# Designing a minibinder against a helical face of an efflux adaptor

An arginine beside a glutamate and an aspartate marks one end of this helical site, which continues through a stretch of leucines and valines to a lysine. The target is the periplasmic adaptor subunit of an RND efflux transporter from Mesorhizobium escarrei.

Target sequence: SEVGFEVGGRIISRDVDIGAVVKKGQKLAELSAVDYRNKVTAAQADLTATKATLVQVVAQEDRFRVLLGKGFATRSQYDEALKSLQSAQAAVQAAEANLRIVENQLGYTQLLAPDDGIVTAAGADPGQVVAAGQMVVEISRNDA

Starting binder, 63 residues: MSKKEKEKIEKEIAEVRKQLSKLEKALAKAAASPDKDNTKEIFKLVKEILKLKKKLDKLIEKL

Structure prediction before any mutation:
């Protein structure tokens, strides 16, 4: 079967060549991870920022709750504070989901053998830029 | 409303405020944590904080 990376990038190593015997889970090749690590760092910062905003909005909800009780804010203004809190919670969830997506992309920079087998072809070399799904090695399974 | 009933309500208010302070500190700690997987904990704390704030409002209205 043809084996390639799930994401694109520049190959920095290919650890196997034609004739190599490989085991399931063995690293076959690796893409440059620099850009993917930067995306993870940015997503982590975004998640941190959304959590900080949520804390701020919870405090703001408390302020409008007190003002409403004193007659210095309307029910409509307080309801807007509650909506802002719901929006901040949604933003945390979105940032967390995005972080998981970019973490998966970083993980895909390592090409792992899907099964035991023998390498029968090599289609891409270190230094080469490949697209997602582009064949890097071909593996013949041990089952015939 | 009797003096005894007012004192009971005021004691409940003080207890709820103490609980709120603890939860707000926990929320701030969780939000500042490097733990990437604590969103459910954060949302649970927010829900509990809002529940206690509504209880506090009802107690204050009795005074």
């Amino acid at each position: 079967s043809e084996v390639g990376f799930e994401v694109g990038g520049r190959i920095i190593s290919r650890d196997v060549d034609i004739g190599a015997v490989v085991k399931k889970g063995q690293k076959l090749a690796e893409l440059s991870a620099v850009d993917y690590r930067n995306k993870v760092t940015a997503a982590q910062a975004d998640l941190t920022a959304t959590k900080a905003t949520l804390v701020q909005v919870v405090a703001q909800e408390d302020r409008f709750r007190v003002l409403l009780g004193k007659g210095f804010a309307t029910r409509s203004q307080y309801d807007e504070a509650l909506k802002s809190l719901q929006s901040a919670q949604a933003a945390v969830q979105a940032a967390e989901a995005n972080l998981r997506i970019v973490e998966n992309q970083l993980g895909y920079t390592q090409l792992l053998a899907p099964d035991d087998g023998i390498v029968t072809a090599a289609g891409a070399d270190p230094g080469q830029v490949v697209a997602a799904g582009q064949m890097v090695v071909e593996i013949s399974r041990n089952d015939a | 409303m009797s003096k005894k009933e007012k004192e009971k309500i005021e004691k409940e208010i003080a207890e709820v405020r103490k609980q709120l302070s603890k939860l707000e500190k926990a929320l701030a700690k969780a939000a500042a944590s490097p733990d990437k997987d604590n969103t459910k904990e954060i949302f649970k704390l927010v829900k509990e904080i809002l529940k206690l704030k509504k209880k506090l409002d009802k107690l204050i209205e009795k005074l």

All structures and binding outcomes here were computed, not measured.

The binder met the target mainly through its second helix and the preceding loop, with some help from its first helix. Each mutant was made from, and compared with, the best design so far, called the incumbent. Mutations always refer to the binder.

## 1. L50V

Leu50, in the binder's second helix, rested against target Leu85. With valine there, the design ranked worse. No reliable pose emerged, but the shorter side chain may have reached that hydrophobic partner less well.

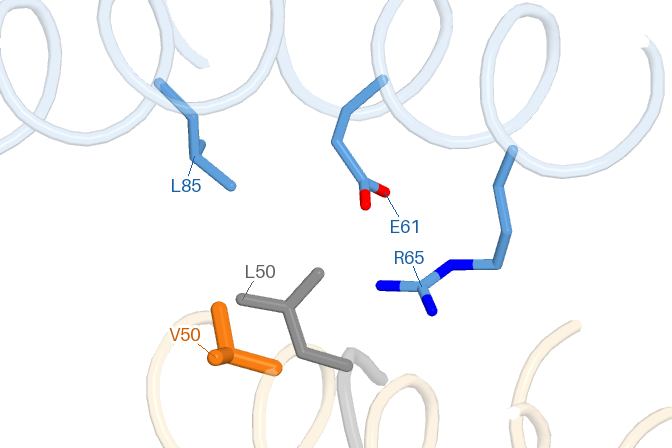
L50V near target Glu61, Arg65 and Leu85, with the old side chain gray, the new one orange and target residues blue. Throughout, dashed lines are the polar contacts of just the one model drawn; a bond that most other predictions lack is treated as absent in the text.

## 2. K54D

Lys54, a turn further along, only grazed target Arg65. The aspartate mutant was predicted to bind far more tightly and became the incumbent. Asp54 formed a salt bridge with Arg65, so the gain probably came from replacing a like charge with an opposite one. Elsewhere, binder Lys36 traded target Gln44 for Glu103, and binder Val46 lost contact with target Leu54.

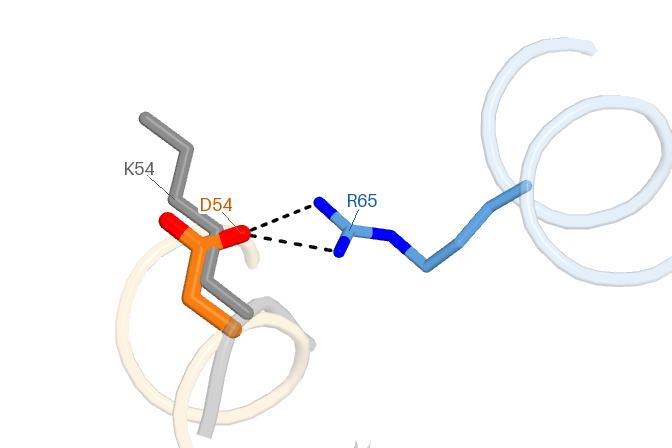
K54D beside target Arg65.

## 3. K53G

Lys53, in the second helix, formed salt bridges with target Glu61 and Asp62 and lay against Arg65. Glycine made this a far poorer predicted binder, with no dependable pose. Removing the side chain presumably left the acidic pair without a partner, and glycine also tends to destabilize helices.

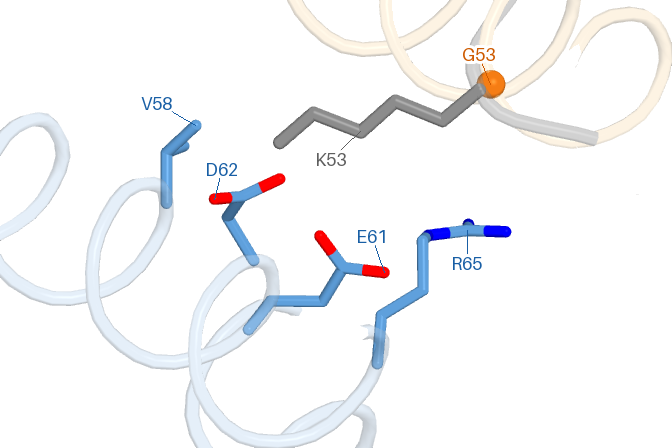
K53G laid onto the incumbent's pose, with target Val58, Glu61, Asp62 and Arg65.

## 4. L50R

In the incumbent, Leu50 touched target Glu61 and Leu85. The arginine mutant ranked far worse. Arg50 bridged to Glu61 but gave up the packing on Leu85. With binder Lys53 already serving that glutamate, another positive charge may have added little.

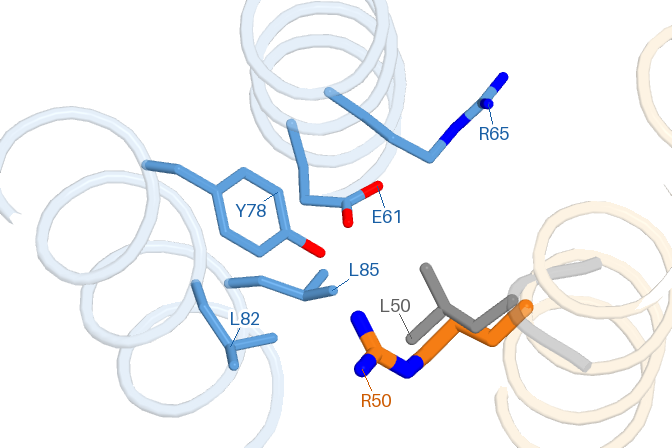
L50R near target Glu61, Arg65 and Leu85.

## 5. K36S, L50A and D54I

Lys36, in the loop, lay on target Leu99 and paired with Glu103. Leu50 touched target Glu61 and Leu85, and Asp54 paired with Arg65. Predicted binding was far weaker, and the mutant could not be placed with confidence. It lacked both charged side chains and most of the leucine's bulk, and any of these losses could have mattered.

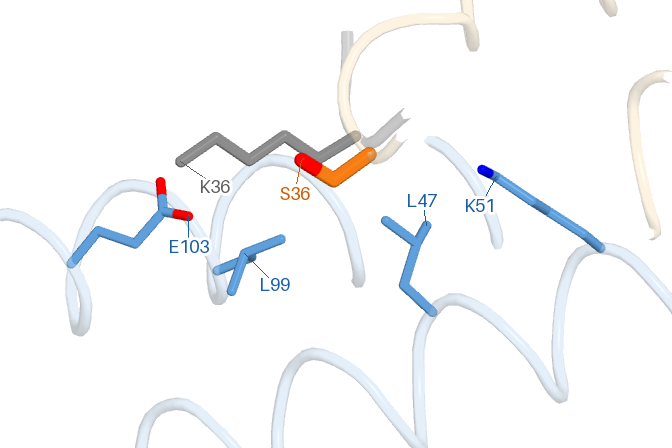
K36S with target Leu47, Lys51, Leu99 and Glu103.

## 6. E24Q, T39V and L56R

Thr39, early in the second helix, touched target Val92 and hydrogen-bonded to Glu96. Neither Glu24, in the first helix, nor Leu56, in the second, had a steady partner. This mutant was a better predicted binder and became the incumbent, keeping Asp54.

Val39 packed against target Val92 and Glu96, while Arg56 bridged to Asp62 despite lying near the like-charged Arg65. Gln24 made no lasting contact. Binder Val46 regained target Leu54, Lys53 gained a hydrogen bond to the backbone of target Val58, and Leu50 loosened its contacts. The nonpolar packing and the new salt bridge are both plausible contributors, but no mutation was tested alone.

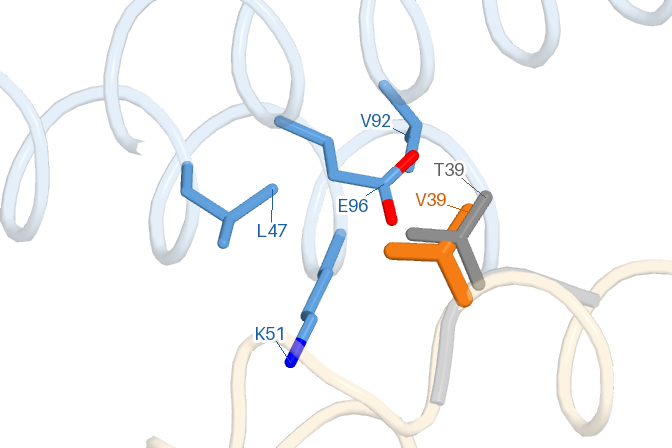
T39V with target Leu47, Lys51, Val92 and Glu96.

## 7. K53G in the new incumbent

Lys53 now bonded to the backbone of target Val58, paired with Glu61 and lay against Asp62 and Arg65. Once again, the glycine mutant ranked far worse. It had no trustworthy pose, suggesting that binder Arg56 could not cover for the missing lysine.

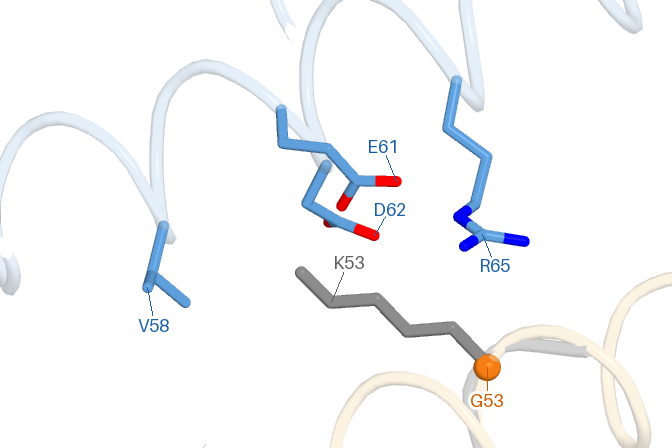
K53G laid onto the incumbent's pose, near target Val58, Glu61, Asp62 and Arg65.

## 8. S2N, L50R and K53G

Ser2, at the binder's N-terminus, had no steady contact. Leu50 now only brushed target Glu61, Arg65 and Leu85, while Lys53 held the contacts just described. The mutant ranked about level with the incumbent, which stayed.

Arg50 bridged to target Glu61, though close to Arg65, and binder Ile49 packed on target Val58. Gly53 made only glancing contact, and Asn2 nothing steady. Since K53G alone was so costly, Arg50 probably took over the lysine's role at Glu61. This would fit mutant 4, where the role was already filled, although the backgrounds differed.

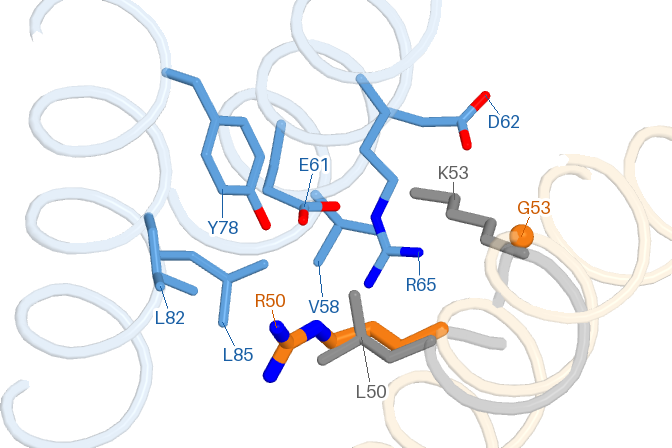
L50R and K53G with target Val58, Glu61, Asp62, Arg65 and Leu85.

## 9. K53A

Alanine, which favors helices, replaced the lysine that reached target Glu61 and the Val58 backbone. The design was predicted to bind far more weakly. Its pose shifted, and Ala53 had no stable contact. The earlier glycine penalties therefore probably reflected the missing charged side chain more than helix flexibility.

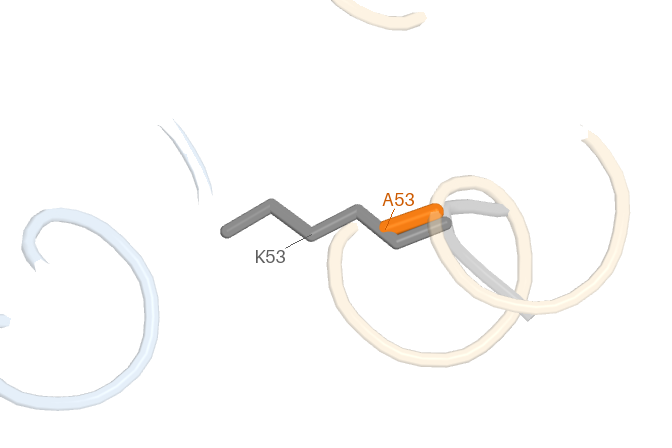
K53A with the old binder laid onto the new pose and no target residue close enough to draw.

## 10. D35N, K36R and F43Y

In the loop, Asp35 made a backbone hydrogen bond to target Lys51, and Lys36 met Leu99 and Glu103. Phe43, in the second helix, nestled among target Leu54, Gln89, Val92 and Gln93. Conservative as they looked, these mutations gave a far poorer predicted binder. The pose was uncertain. A tyrosine hydroxyl might fit poorly in that patch, but the loop changes could equally be responsible.

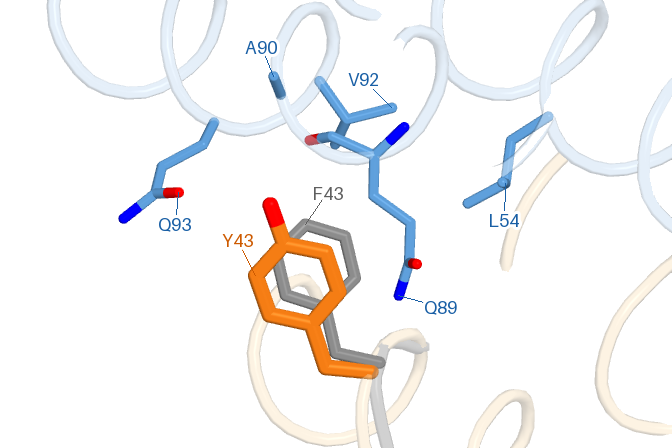
F43Y laid onto the incumbent's pose, among target Leu54, Gln89, Val92 and Gln93.

## 11. E61A

The binder's own Glu61, near its C-terminus, had no steady target contact. Alanine left the ranking essentially unchanged and was not kept. It also stayed clear of the target, as expected for a position outside the interface.

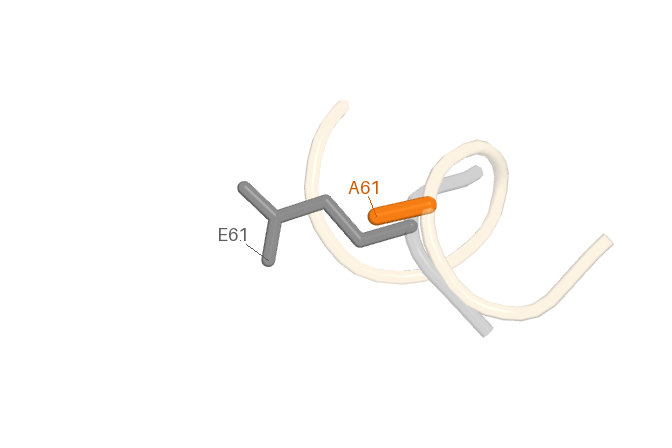
E61A, with no target residue close enough to draw.

## 12. I42N, D54R and R56Y

Ile42, in the second helix, lay against target Lys51, while Asp54 and Arg56 paired with target Arg65 and Asp62, respectively. The combination ranked far worse and yielded no reliable pose. Arg54 would probably repel Arg65, but the other mutations also removed a nonpolar side chain and a positive charge, so the cause was not isolated.

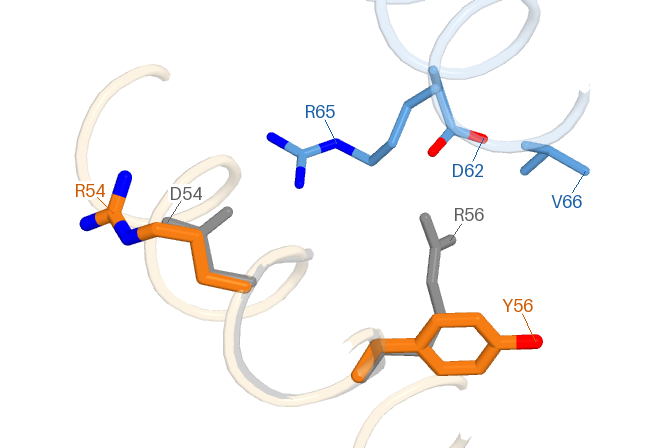
R56Y and D54R laid onto the incumbent's pose, with target Asp62, Arg65 and Val66.

## 13. A28V

Ala28, in the first helix, just brushed target Val55. The valine mutant was predicted to bind about as tightly, and the incumbent stayed. Val28 remained at the fringe of Val55, so its extra bulk apparently added no useful packing.

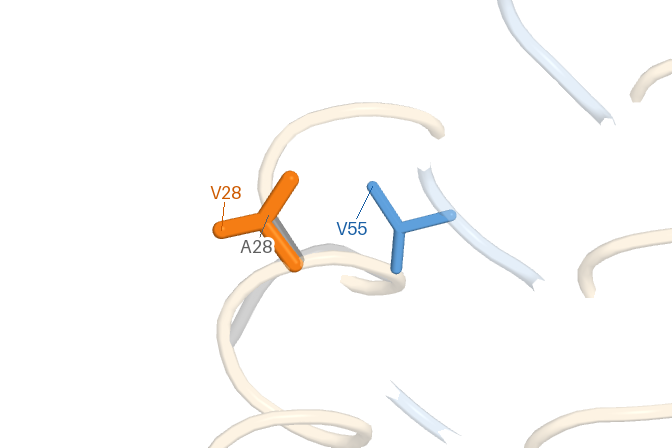
A28V beside target Val55.

## 14. F43Q, D54E and R56L

Phe43 covered the patch around target Leu54 and Val92, and Asp54 and Arg56 held their salt bridges to target Arg65 and Asp62. The result was a far poorer predicted binder, without a credible pose. Glu54 preserved the negative charge, making loss of the aromatic ring or the arginine the likelier explanation, though the longer acid could also have contributed.

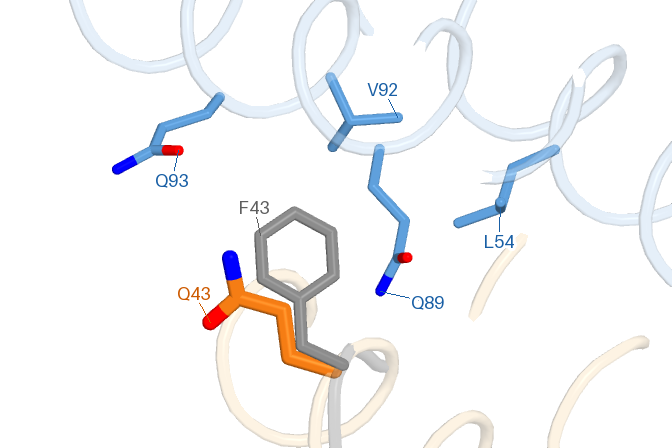
F43Q laid onto the incumbent's pose, with target Leu54, Gln89, Val92 and Gln93.

## 15. V46F, L50F and K53R

Along the second helix, Val46 touched target Leu54 and Val58, Leu50 skimmed Leu85 and its neighbors, and Lys53 engaged Glu61 and the Val58 backbone. With all three enlarged, the design ranked far worse.

Phe46 packed on target Val58, Leu85 and Gln89 but left Leu54. Phe50 lay on target Glu61 and Leu85, and Arg53 kept the backbone bond while bridging to Glu61 and Asp62. These apparently favorable contacts did not explain the drop.

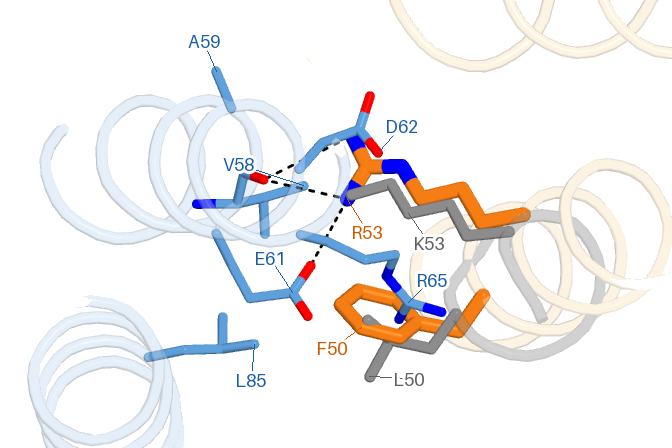
K53R and L50F with target Val58, Glu61, Asp62, Arg65 and Leu85.

## 16. P34A, D37H and I42Q

In the loop, Pro34 made a backbone hydrogen bond to target Gln44, and Asp37 paired with target Arg100. Ile42 rested on target Lys51. This mutant was predicted to bind far more weakly. Ala34 and His37 lost their partners, while Gln42 still touched Lys51. A more flexible loop, the missing salt bridge or a more polar contact could each have been responsible.

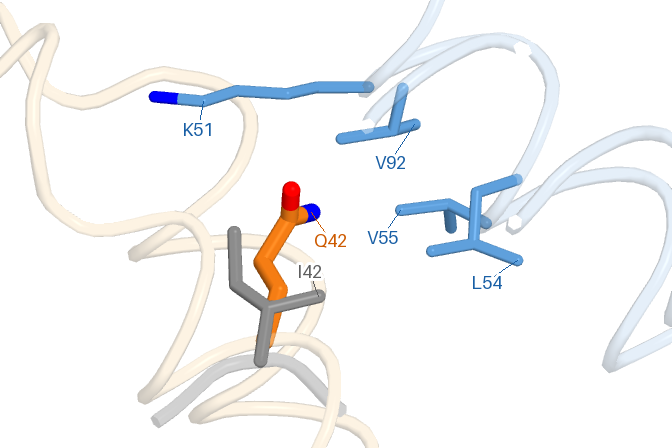
I42Q with target Lys51, Leu54, Val55 and Val92.

## The best design

Mutant 6 was best overall, carrying E24Q, T39V, K54D and L56R. It ranked far better than the start, and its interface was predicted with confidence.

Final sequence: MSKKEKEKIEKEIAEVRKQLSKLQKALAKAAASPDKDNVKEIFKLVKEILKLKDKRDKLIEKL

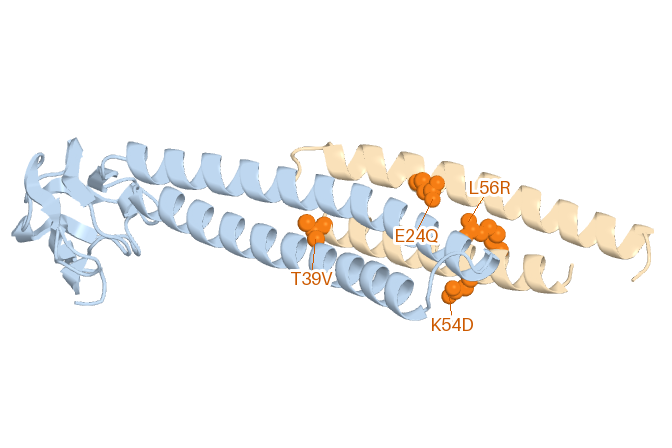
The final complex, with the target pale blue, the binder pale orange and side chains that differ from the start as orange spheres.

## What this target wants

The predictions favor matched charges at the arginine end of the site. Binder Asp54 facing target Arg65 gave the clearest gain, with binder Asp57 sharing that partner. Target Glu61 needs a long, positive side chain, supplied by Lys53 or apparently by Arg50 in its absence. Binder Arg56 pairs with target Asp62, although its own contribution was not isolated.

In the middle, the favored design uses nonpolar side chains: Leu27 and Val46 on target Val58, Val39 on Val92, Ile42 on Lys51, and Phe43 between Leu54 and Val92. Its loop hydrogen-bonds to target Lys51 and Gln44, and offers Lys36 to Glu103 and Asp37 to Arg100. Evidence for the loop and these nonpolar positions comes from modelled contacts and combined mutations only.

The predictions argue against a positive charge at binder position 54, shortening Lys53 without a substitute, replacing Leu50 while Lys53 remains, and enlarging positions 46, 50 and 53 together.